# Reshaping a nanobody's interface with a CxxH/CxxC protein

The starting design is a nanobody (VHH) modelled against a helix, a strand and neighbouring loops of its target, a CxxH/CxxC protein of the BA_5709 family from Thermoactinomycetaceae. All structures here are computational predictions, and the outcomes come from scoring their interfaces rather than from measurement.

Target sequence, possibly one domain of the protein: MAGTDQIYIKWYACDEHVEVVLDQLVDEVEIAPDLNPCEPDEAKTATCHWCGGTPAYRLSAHPSNP

Starting nanobody: QVQLVETGGGLVQAGGSLRLSCAASGNISKIYLMGWYRQAPGKQRELVAAISSRGRTDYADSVQGRFTISRDNAKNAVYLQMNSLTPEDTAVYFCNAKENPYGYDGNPIQYWGQGTQVTVSS

Computed backbone of the complex, before any changes:
């Protein structure tokens, strides 16, 4: 099946910086991403895209899906 | 690669001001965020201020209203104006730059300067 395997946007953000990370992602891919709570296992290795702190949210998007 | 060079640290009396500068060179076209972190003895490195490539800024609560981050795109530099300094601001200050990994899946690629000491005496 054809897909978007070379680009699948997955960024993380803490409570404090979710808005600035959302703005940055929209600027990069020009679509509104999905916003979901970060799973506990994800929070062990992922870092906030802005500050590097513990994330609370995952932002995801497929750039070819406007 | 990206290289970051900090200048402007030093010793200053409480209530004084300092201006830190960070010049970026190398393959800088993909940098989306630059900022300043600091690390005091016995403490973890903390974000002080950051500015995005589009000019959005954010500050730690402890420096809000006293510090101002700014960017000069022509010089590929960021600045931290630090006013009303207190001994609690004593730390090594590091310039940081972030770019997205290939495929935008994962943590950002980070670049760090060597650090510049700021010491605020009472």
């Amino acid at each position: 099946m054809a897909g978007t395997d070379q680009i699948y946007i997955k960024w993380y953000a803490c409570d404090e910086h979710v808005e600035v990370v959302l703005d940055q992602l929209v600027d990069e891919v020009e679509i509104a991403p999905d916003l979901n709570p970060c799973e506990p296992d994800e929070a062990k290795t992922a870092t906030c895209h802005w500050c590097g702190g513990t994330p609370a949210y995952r932002l995801s998007a497929h750039p070819s899906n406007p | 690669q990206v290289q970051l060079v900090e200048t402007g640290g030093g010793l200053v009396q409480a209530g004084g001001s300092l201006r830190l500068s960070c010049a970026a060179s190398g393959n800088i076209s993909k940098i989306y965020l630059m900022g300043w972190y600091r690390q005091a003895p016995g403490k973890q490195r903390e974000l002080v201020a950051a500015i995005s490539s589009r000019g959005r800024t954010d500050y730690a609560d402890s420096v809000q209203g006293r510090f101002t981050i700014s960017r000069d795109n022509a010089k590929n530099a960021v600045y931290l104006q630090m006013n009303s300094l207190t001994p609690e601001d004593t730390a090594v200050y590091f310039c940081n730059a972030k770019e997205n990994p290939y495929g935008y899946d994962g943590n950002p690629i980070q670049y760090w300067g060597q650090g510049t000491q700021v010491t605020v005496s009472s």

Numbering is sequential along each chain and follows no antibody scheme.

The target's Trp50 lies among the binder's Leu33 in CDR1 and Ala50, Ser52 and Asp58 in CDR2. Beside it, target His49 meets binder Tyr32, Asn100 and Pro108, while target Cys51 meets the framework's Tyr37 and Leu47. Along the helix, binder Arg54 and Arg56 form salt bridges with target Asp27 and Asp23, respectively. CDR3 lays Tyr104 against target Ile9 and Trp11 and anchors Asn107 to target Thr45 and Thr47. Binder Asp58 and Asp61 both sit near target Glu16.

Each candidate makes substitutions in the current lead, the best binder so far, and is compared with it.

## Candidate 1

Changing arginine 56 to histidine in CDR2 and lysine 98 to valine in CDR3 is predicted to weaken binding. Arg56 rests on target Val20 and pairs with Asp23, whereas Lys98 only grazes target His49 and Trp50. The variant cannot be placed reliably. A shorter, mostly neutral histidine would probably lose the salt bridge, but either substitution could be responsible.

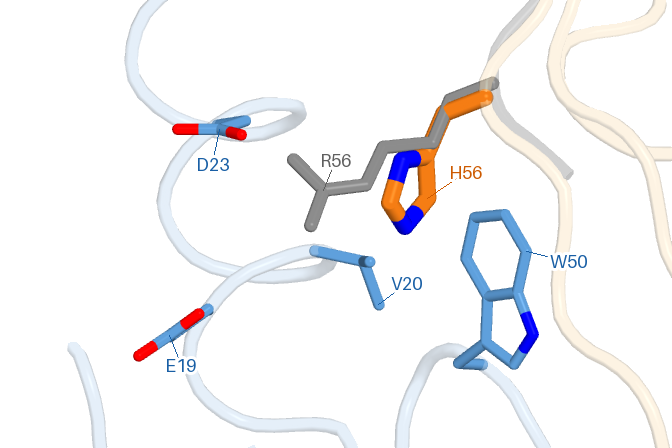
Arginine 56 (gray) to histidine (orange), overlaid on the lead's pose, with target Glu19, Val20, Asp23 and Trp50 (blue). Here and below, any dashes link polar atoms that lie close in one sampled model; only those that persist from model to model count as bonds in the text.

## Candidate 2

With arginine 56 to tyrosine and, in CDR3, proline 108 to glutamate, the design ranks lower. No dependable complex emerges, so the explanation is an inference: tyrosine cannot supply a positive charge to target Asp23, and glutamate replaces the compact ring lying against target His49 with a flexible acid.

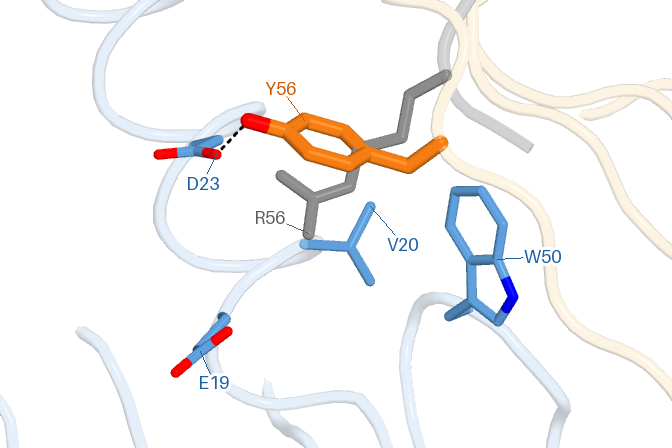
Arginine 56 to tyrosine, with target Glu19, Val20, Asp23 and Trp50.

## Candidate 3

Leucine 33 to valine in CDR1 and alanine 50 to proline in CDR2 leave predicted binding about the same. Both positions still touch target Trp50, suggesting that this nonpolar pair can serve in place of the original. Elsewhere, binder Gly106 gains a backbone hydrogen bond with target Lys10, and Asn107 loses its packing against target Thr47. The starting design remains the current lead.

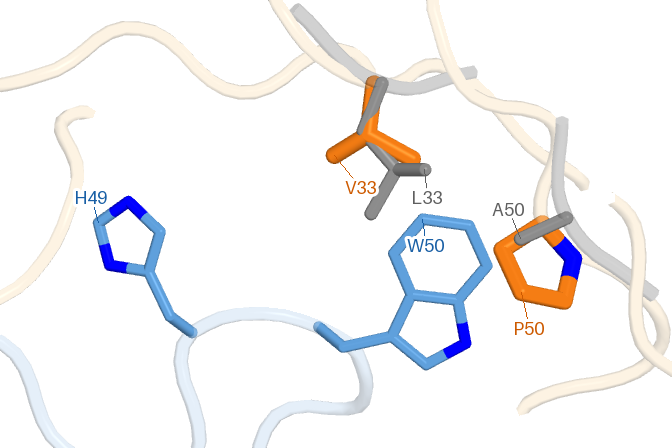
Leucine 33 to valine and alanine 50 to proline, with target His49 and Trp50.

## Candidate 4

Leucine 33 to histidine, together with proline 108 to asparagine, is expected to hurt. The original side chains offer nonpolar surfaces to target Trp50 and His49, respectively. Polar replacements may cover those rings less well, although the variant's position is too uncertain to show this.

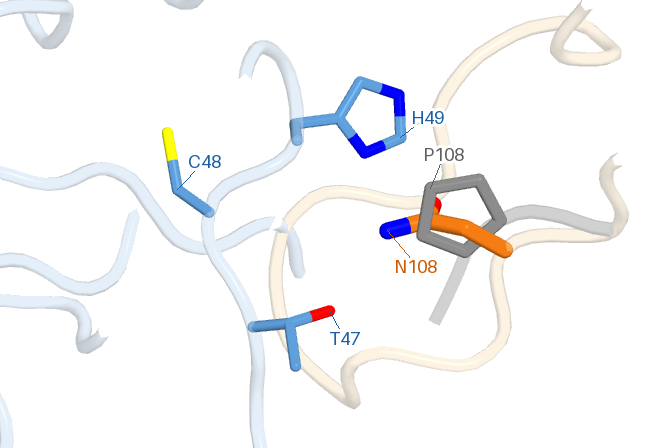
Proline 108 to asparagine, overlaid on the lead's pose, with target Thr47, Cys48 and His49.

## Candidate 5

A design changing leucine 33 to isoleucine and glycine 106 to methionine is predicted to bind more weakly. Its new contacts are unresolved. Isoleucine branches closer to the backbone, which could alter the fit against target Trp50, though similarly branched valine is tolerated in candidate 3. Gly106 hardly reaches target Lys10, but its flexibility may help shape CDR3.

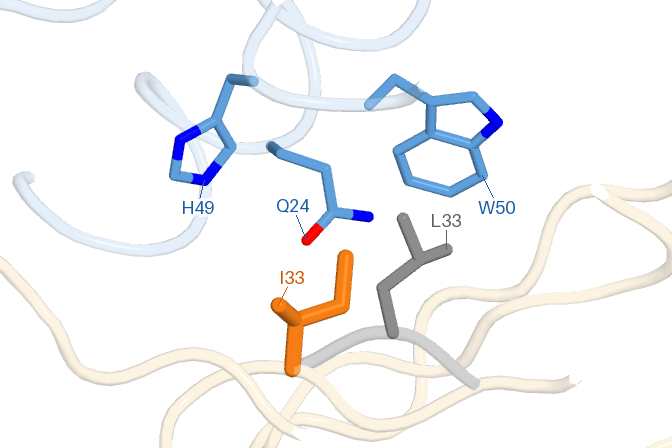
Leucine 33 to isoleucine, with target Gln24, His49 and Trp50.

## Candidate 6

Serine 52 to aspartate and aspartate 58 to asparagine, both in CDR2, are predicted to strengthen binding greatly. Asp52 keeps the serine's contact with target Trp50 and adds a hydrogen bond to target Gln24. Asn58 still touches Trp50 and hydrogen-bonds to target His17, now also resting against that histidine, and it no longer puts a negative charge beside target Glu16.

Elsewhere, binder Arg56 gains contact with target Gln24, and Tyr104 with target Glu28. Arg56 loses its salt bridge, Asn100 its hydrogen bond to target His49, and Asp105 its packing against target Lys10. Reduced repulsion and the new hydrogen bond plausibly outweigh these losses, though neither substitution is tested alone. Both are carried forward in the new lead.

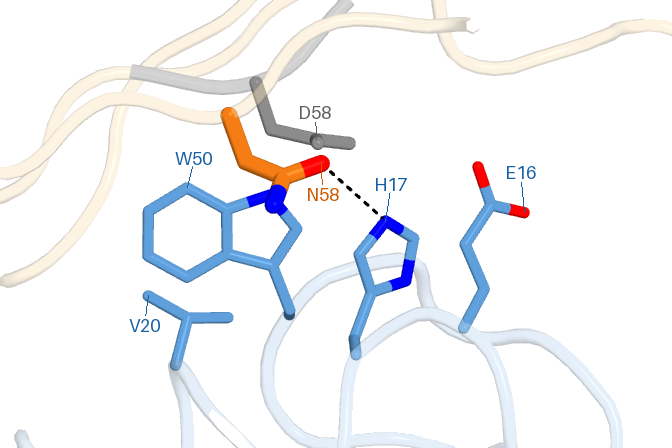
Aspartate 58 to asparagine, with target Glu16, His17, Val20 and Trp50.

## Candidate 7

Alanine 50 to leucine with lysine 98 to valine ranks far lower. In the current lead, Ala50 sits against target Trp50 and Lys98 hydrogen-bonds to that tryptophan's backbone. Leucine may crowd the ring, and valine's side chain cannot donate the bond, but there is no trustworthy arrangement in which to check either idea.

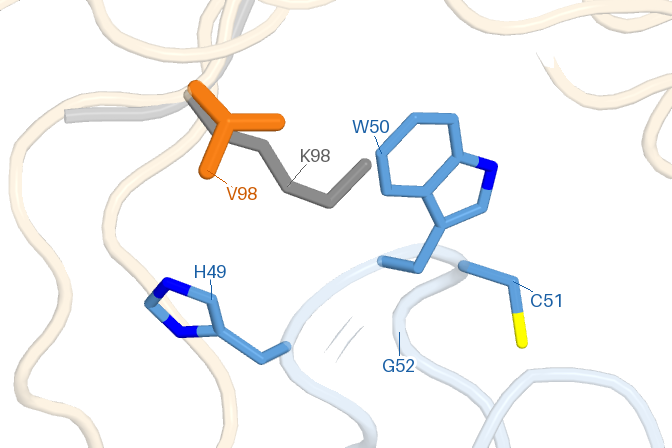
Lysine 98 to valine, overlaid on the lead's pose, with target His49, Trp50, Cys51 and Gly52.

## Candidate 8

Changing tyrosine 32 to arginine in CDR1 and tyrosine 104 to histidine in CDR3 is expected to hurt considerably. Tyr32 lies against target His49 and hydrogen-bonds to its backbone and side chain; Arg32 instead forms a salt bridge with target Glu28. Tyr104 covers target Ile9, Trp11 and Glu28 and hydrogen-bonds to the glutamate; His104 instead meets target Tyr8 and the backbone of Lys10. Binder Asp52 also loses its bond to target Gln24. The new interactions, including those of Asn100 with target Trp11, Glu28 and His49, apparently fail to compensate.

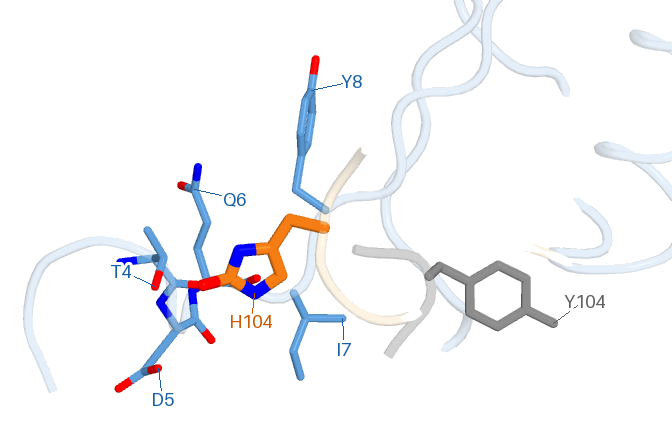
Tyrosine 104 to histidine, with the lead overlaid on the new pose, beside target Thr4, Asp5, Gln6, Ile7 and Tyr8.

## Candidate 9

Leucine 33 to alanine and asparagine 107 to glycine are predicted to weaken binding sharply. In CDR3, Asn107 lies along target Ala46 and hydrogen-bonds to Thr45 and Thr47. The variant has no well-defined placement, but trimming both side chains presumably sacrifices those bonds and some cover for target Trp50.

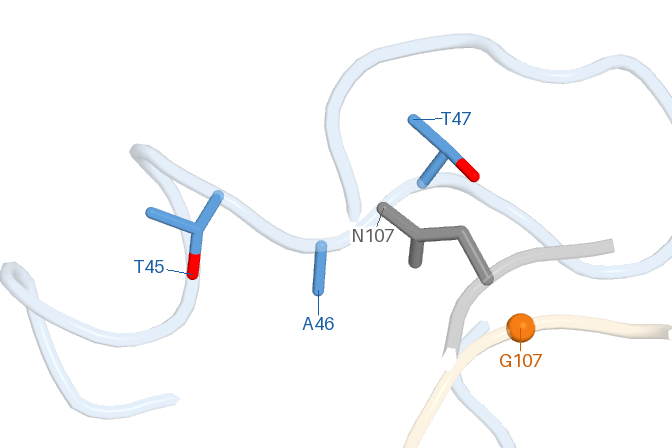
Asparagine 107 to glycine, with target Thr45, Ala46 and Thr47.

## Candidate 10

The pairing of leucine 33 to isoleucine with asparagine 58 to proline ranks much lower. Both original residues border target Trp50, and where their replacements sit is unclear. Proline cannot keep the hydrogen bond to target His17 and may distort the binder's backbone, although isoleucine could also contribute.

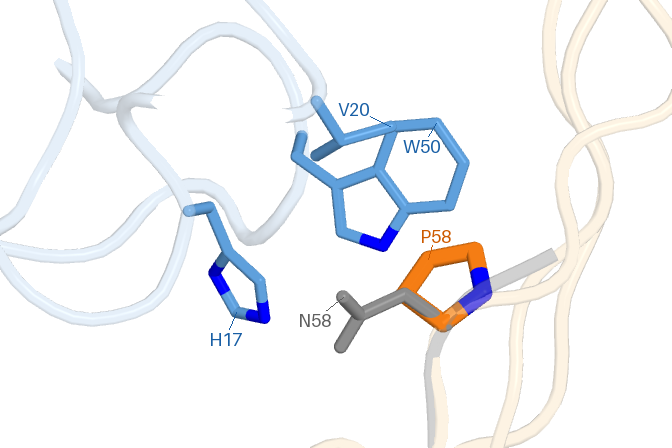
Asparagine 58 to proline, overlaid on the lead's pose, with target His17, Val20 and Trp50.

## Candidate 11

With asparagine 100 to serine and proline 108 to phenylalanine, both in CDR3, the nanobody is predicted to bind far more weakly. Asn100 now only brushes target Trp11 and His49, while Pro108 leans on that histidine. Phenylalanine adds bulk and removes a backbone constraint, which might unsettle the loop; the model is too uncertain to confirm it.

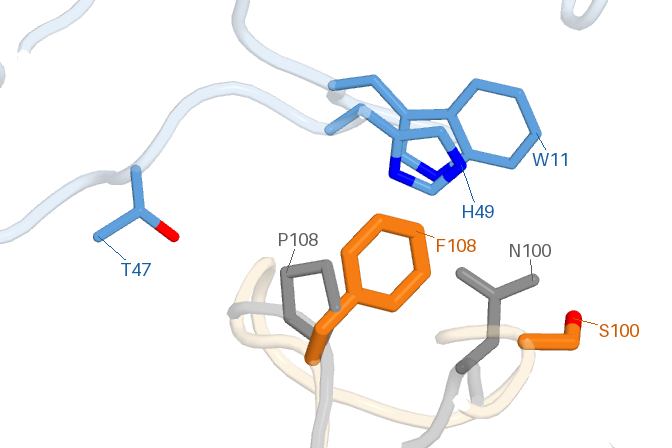
Proline 108 to phenylalanine and asparagine 100 to serine, overlaid on the lead's pose, with target Trp11, Thr47 and His49.

## Candidate 12

Leucine 33 to methionine plus aspartate 52 to asparagine is expected to hurt greatly. Both positions flank target Trp50 in the lead, and the variant yields no reliable geometry. Methionine remains nonpolar and asparagine could still hydrogen-bond to target Gln24, so the known contacts do not explain so large a loss.

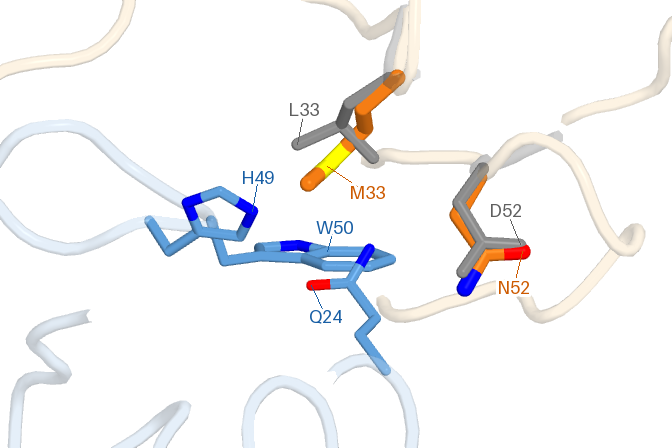
Aspartate 52 to asparagine and leucine 33 to methionine, overlaid on the lead's pose, with target Gln24, His49 and Trp50.

## Candidate 13

Combining leucine 33 to isoleucine with proline 108 to tryptophan is predicted to weaken binding substantially. This alters the partners of target Trp50 and His49 at once, and leaves the binder's orientation in doubt. Tryptophan may be too large for proline's place, but its effect cannot be separated from isoleucine's.

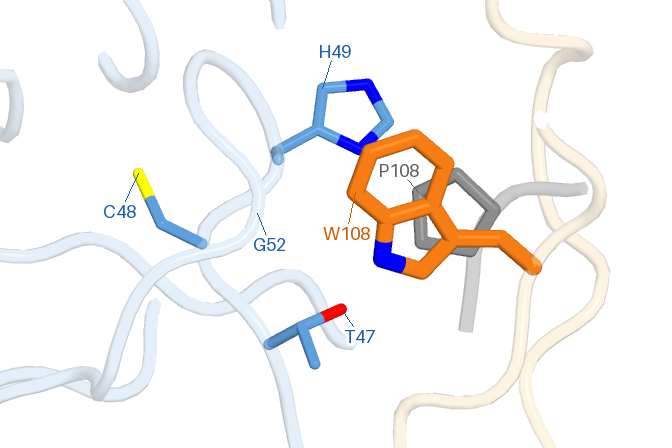
Proline 108 to tryptophan, overlaid on the lead's pose, with target Thr47, Cys48, His49 and Gly52.

## Candidate 14

Aspartate 52 to glycine with asparagine 58 to arginine ranks far lower. Glycine has no side chain to reach target Gln24 or Trp50, and arginine may be too long for the space beside target His17. Without a credible model of the complex, both explanations remain tentative.

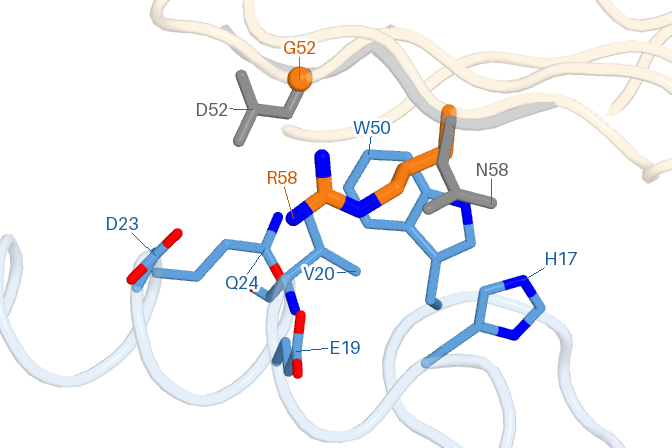
Asparagine 58 to arginine and aspartate 52 to glycine, overlaid on the lead's pose, with target His17, Glu19, Val20, Asp23, Gln24 and Trp50.

## Candidate 15

With lysine 30 to arginine in CDR1 and asparagine 58 to serine, the nanobody is predicted to bind more tightly. Position 30 makes no consistent target contact before or after. Ser58 gives up the contacts with target His17 and instead hydrogen-bonds to target Trp50 while staying against it. That makes the small hydroxyl side chain a plausible contributor, though an indirect effect of Arg30 is possible. This candidate becomes the current lead, with both substitutions kept.

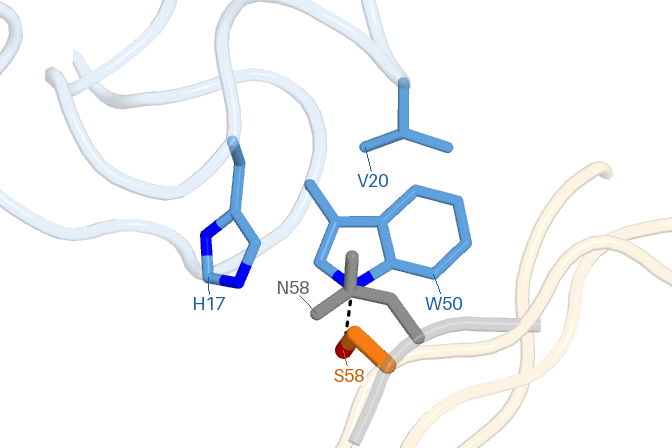
Asparagine 58 to serine, with target His17, Val20 and Trp50.

## Candidate 16

Aspartate 52 to tyrosine and tyrosine 59 to arginine, both in CDR2, are expected to hurt markedly. Tyr59 only skims target Glu16, whereas Asp52 fits beside target Gln24 and Trp50. An aromatic ring could overfill that space, although the variant's own contacts cannot be established.

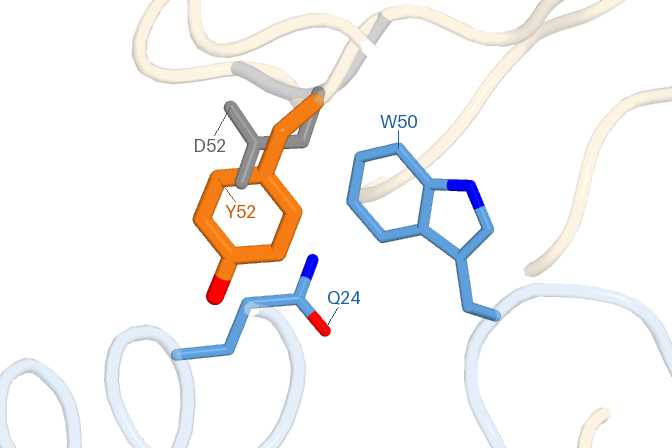
Aspartate 52 to tyrosine, overlaid on the lead's pose, with target Gln24 and Trp50.

## Candidate 17

Changing arginine 54 to lysine and serine 58 to alanine in CDR2 leaves the ranking essentially unchanged. Lys54 scarcely reaches target Asp27, the arginine's salt-bridge partner. Ala58 stays against target Trp50 without the hydrogen bond. Neither polar interaction therefore seems essential, and small size may matter more at position 58 than the hydroxyl. The current lead stays.

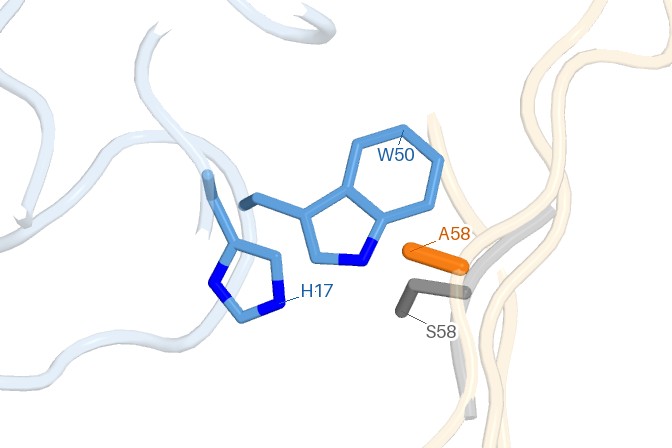
Serine 58 to alanine, with target His17 and Trp50.

## Candidate 18

Tyrosine 32 to aspartate and lysine 98 to isoleucine give a design predicted to bind much more weakly. It has no clear docking position. Aspartate probably lacks the reach and ring surface to hold target His49 as tyrosine does. Lys98 makes only glancing contact with the target loop from His49 to Gly52, but its replacement may also matter.

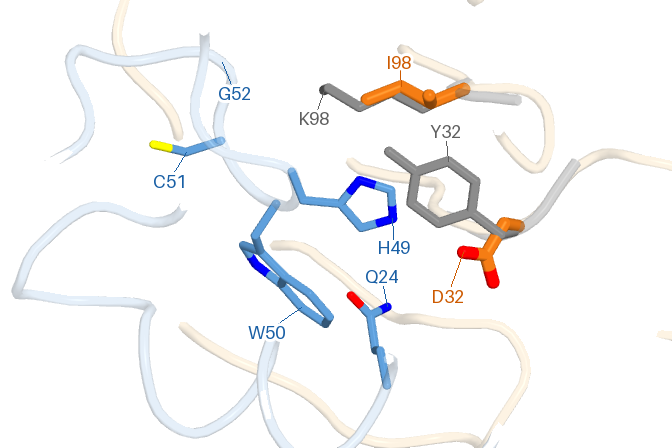
Tyrosine 32 to aspartate and lysine 98 to isoleucine, overlaid on the lead's pose, with target Gln24, His49, Trp50, Cys51 and Gly52.

## Candidate 19

Arginine 54 to asparagine with asparagine 100 to serine ranks lower. The salt bridge to target Asp27 becomes a hydrogen bond, and position 100 loses its faint contact with target Trp11 and His49. Binder Tyr104 also leaves Trp11, while gaining a backbone bond to target Lys10. Lys98 settles against target Trp50, and Asp61 is no longer close to target Glu16. The lost positive charge or aromatic packing may outweigh these gains.

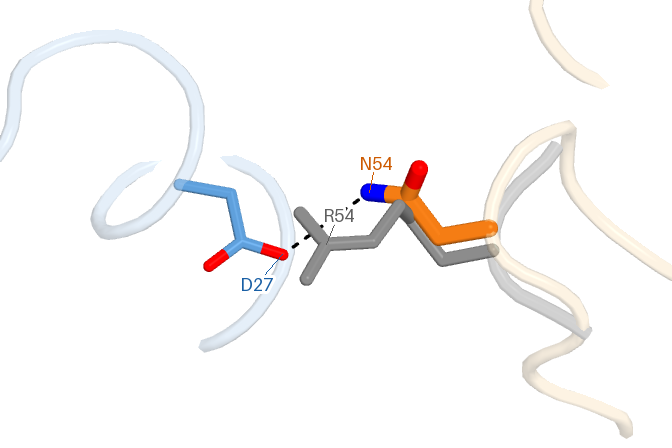
Arginine 54 to asparagine, with target Asp27.

## The resulting design

Candidate 15 is the best overall, ranking far higher than the start with a confidently predicted interface. Its net substitutions are lysine 30 to arginine, serine 52 to aspartate and aspartate 58 to serine.

Final sequence: QVQLVETGGGLVQAGGSLRLSCAASGNISRIYLMGWYRQAPGKQRELVAAIDSRGRTSYADSVQGRFTISRDNAKNAVYLQMNSLTPEDTAVYFCNAKENPYGYDGNPIQYWGQGTQVTVSS

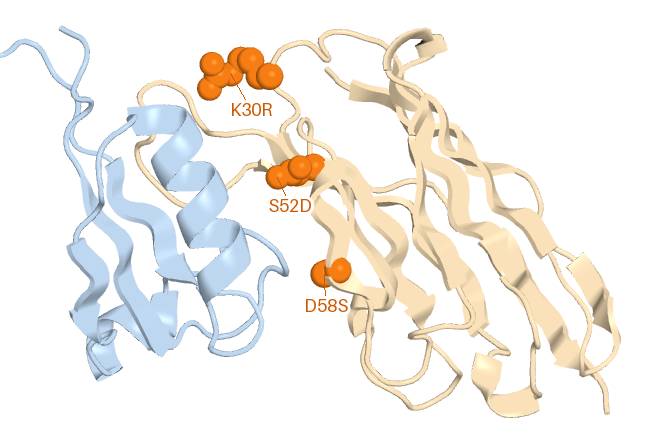
The final complex, with the target pale blue, the binder pale orange and the side chains that differ from the start as orange spheres.

## What this target wants from a binder

The predictions favor a close fit around target Trp50. On the binder, this means modest nonpolar side chains at 33 and 50 (leucine with alanine, or valine with proline), aspartate at 52 to reach target Gln24, and a small neutral residue such as serine or alanine at 58.

Around that centre, they favor keeping Tyr32 and Pro108 against target His49, Tyr104 over target Ile9, Trp11 and Glu28, and Asn107 bonded to target Thr45 and Thr47. Positive side chains at binder positions 54 and 56 appear to suit the acidic helix, with lysine tolerated at 54. Framework Tyr37 and Leu47 meet target Cys51 but are never varied.

The predictions discourage an acid at 58, near target Glu16, as well as proline or arginine there, and bulky replacements at 50, 52 or 108. Every candidate with isoleucine at 33, or a branched nonpolar residue in place of Lys98, also ranks lower. Because all substitutions come in pairs, these preferences are inferences about individual positions. Together they favor preserving the packing around target His49 and Trp50 while tuning size and charge at its edge.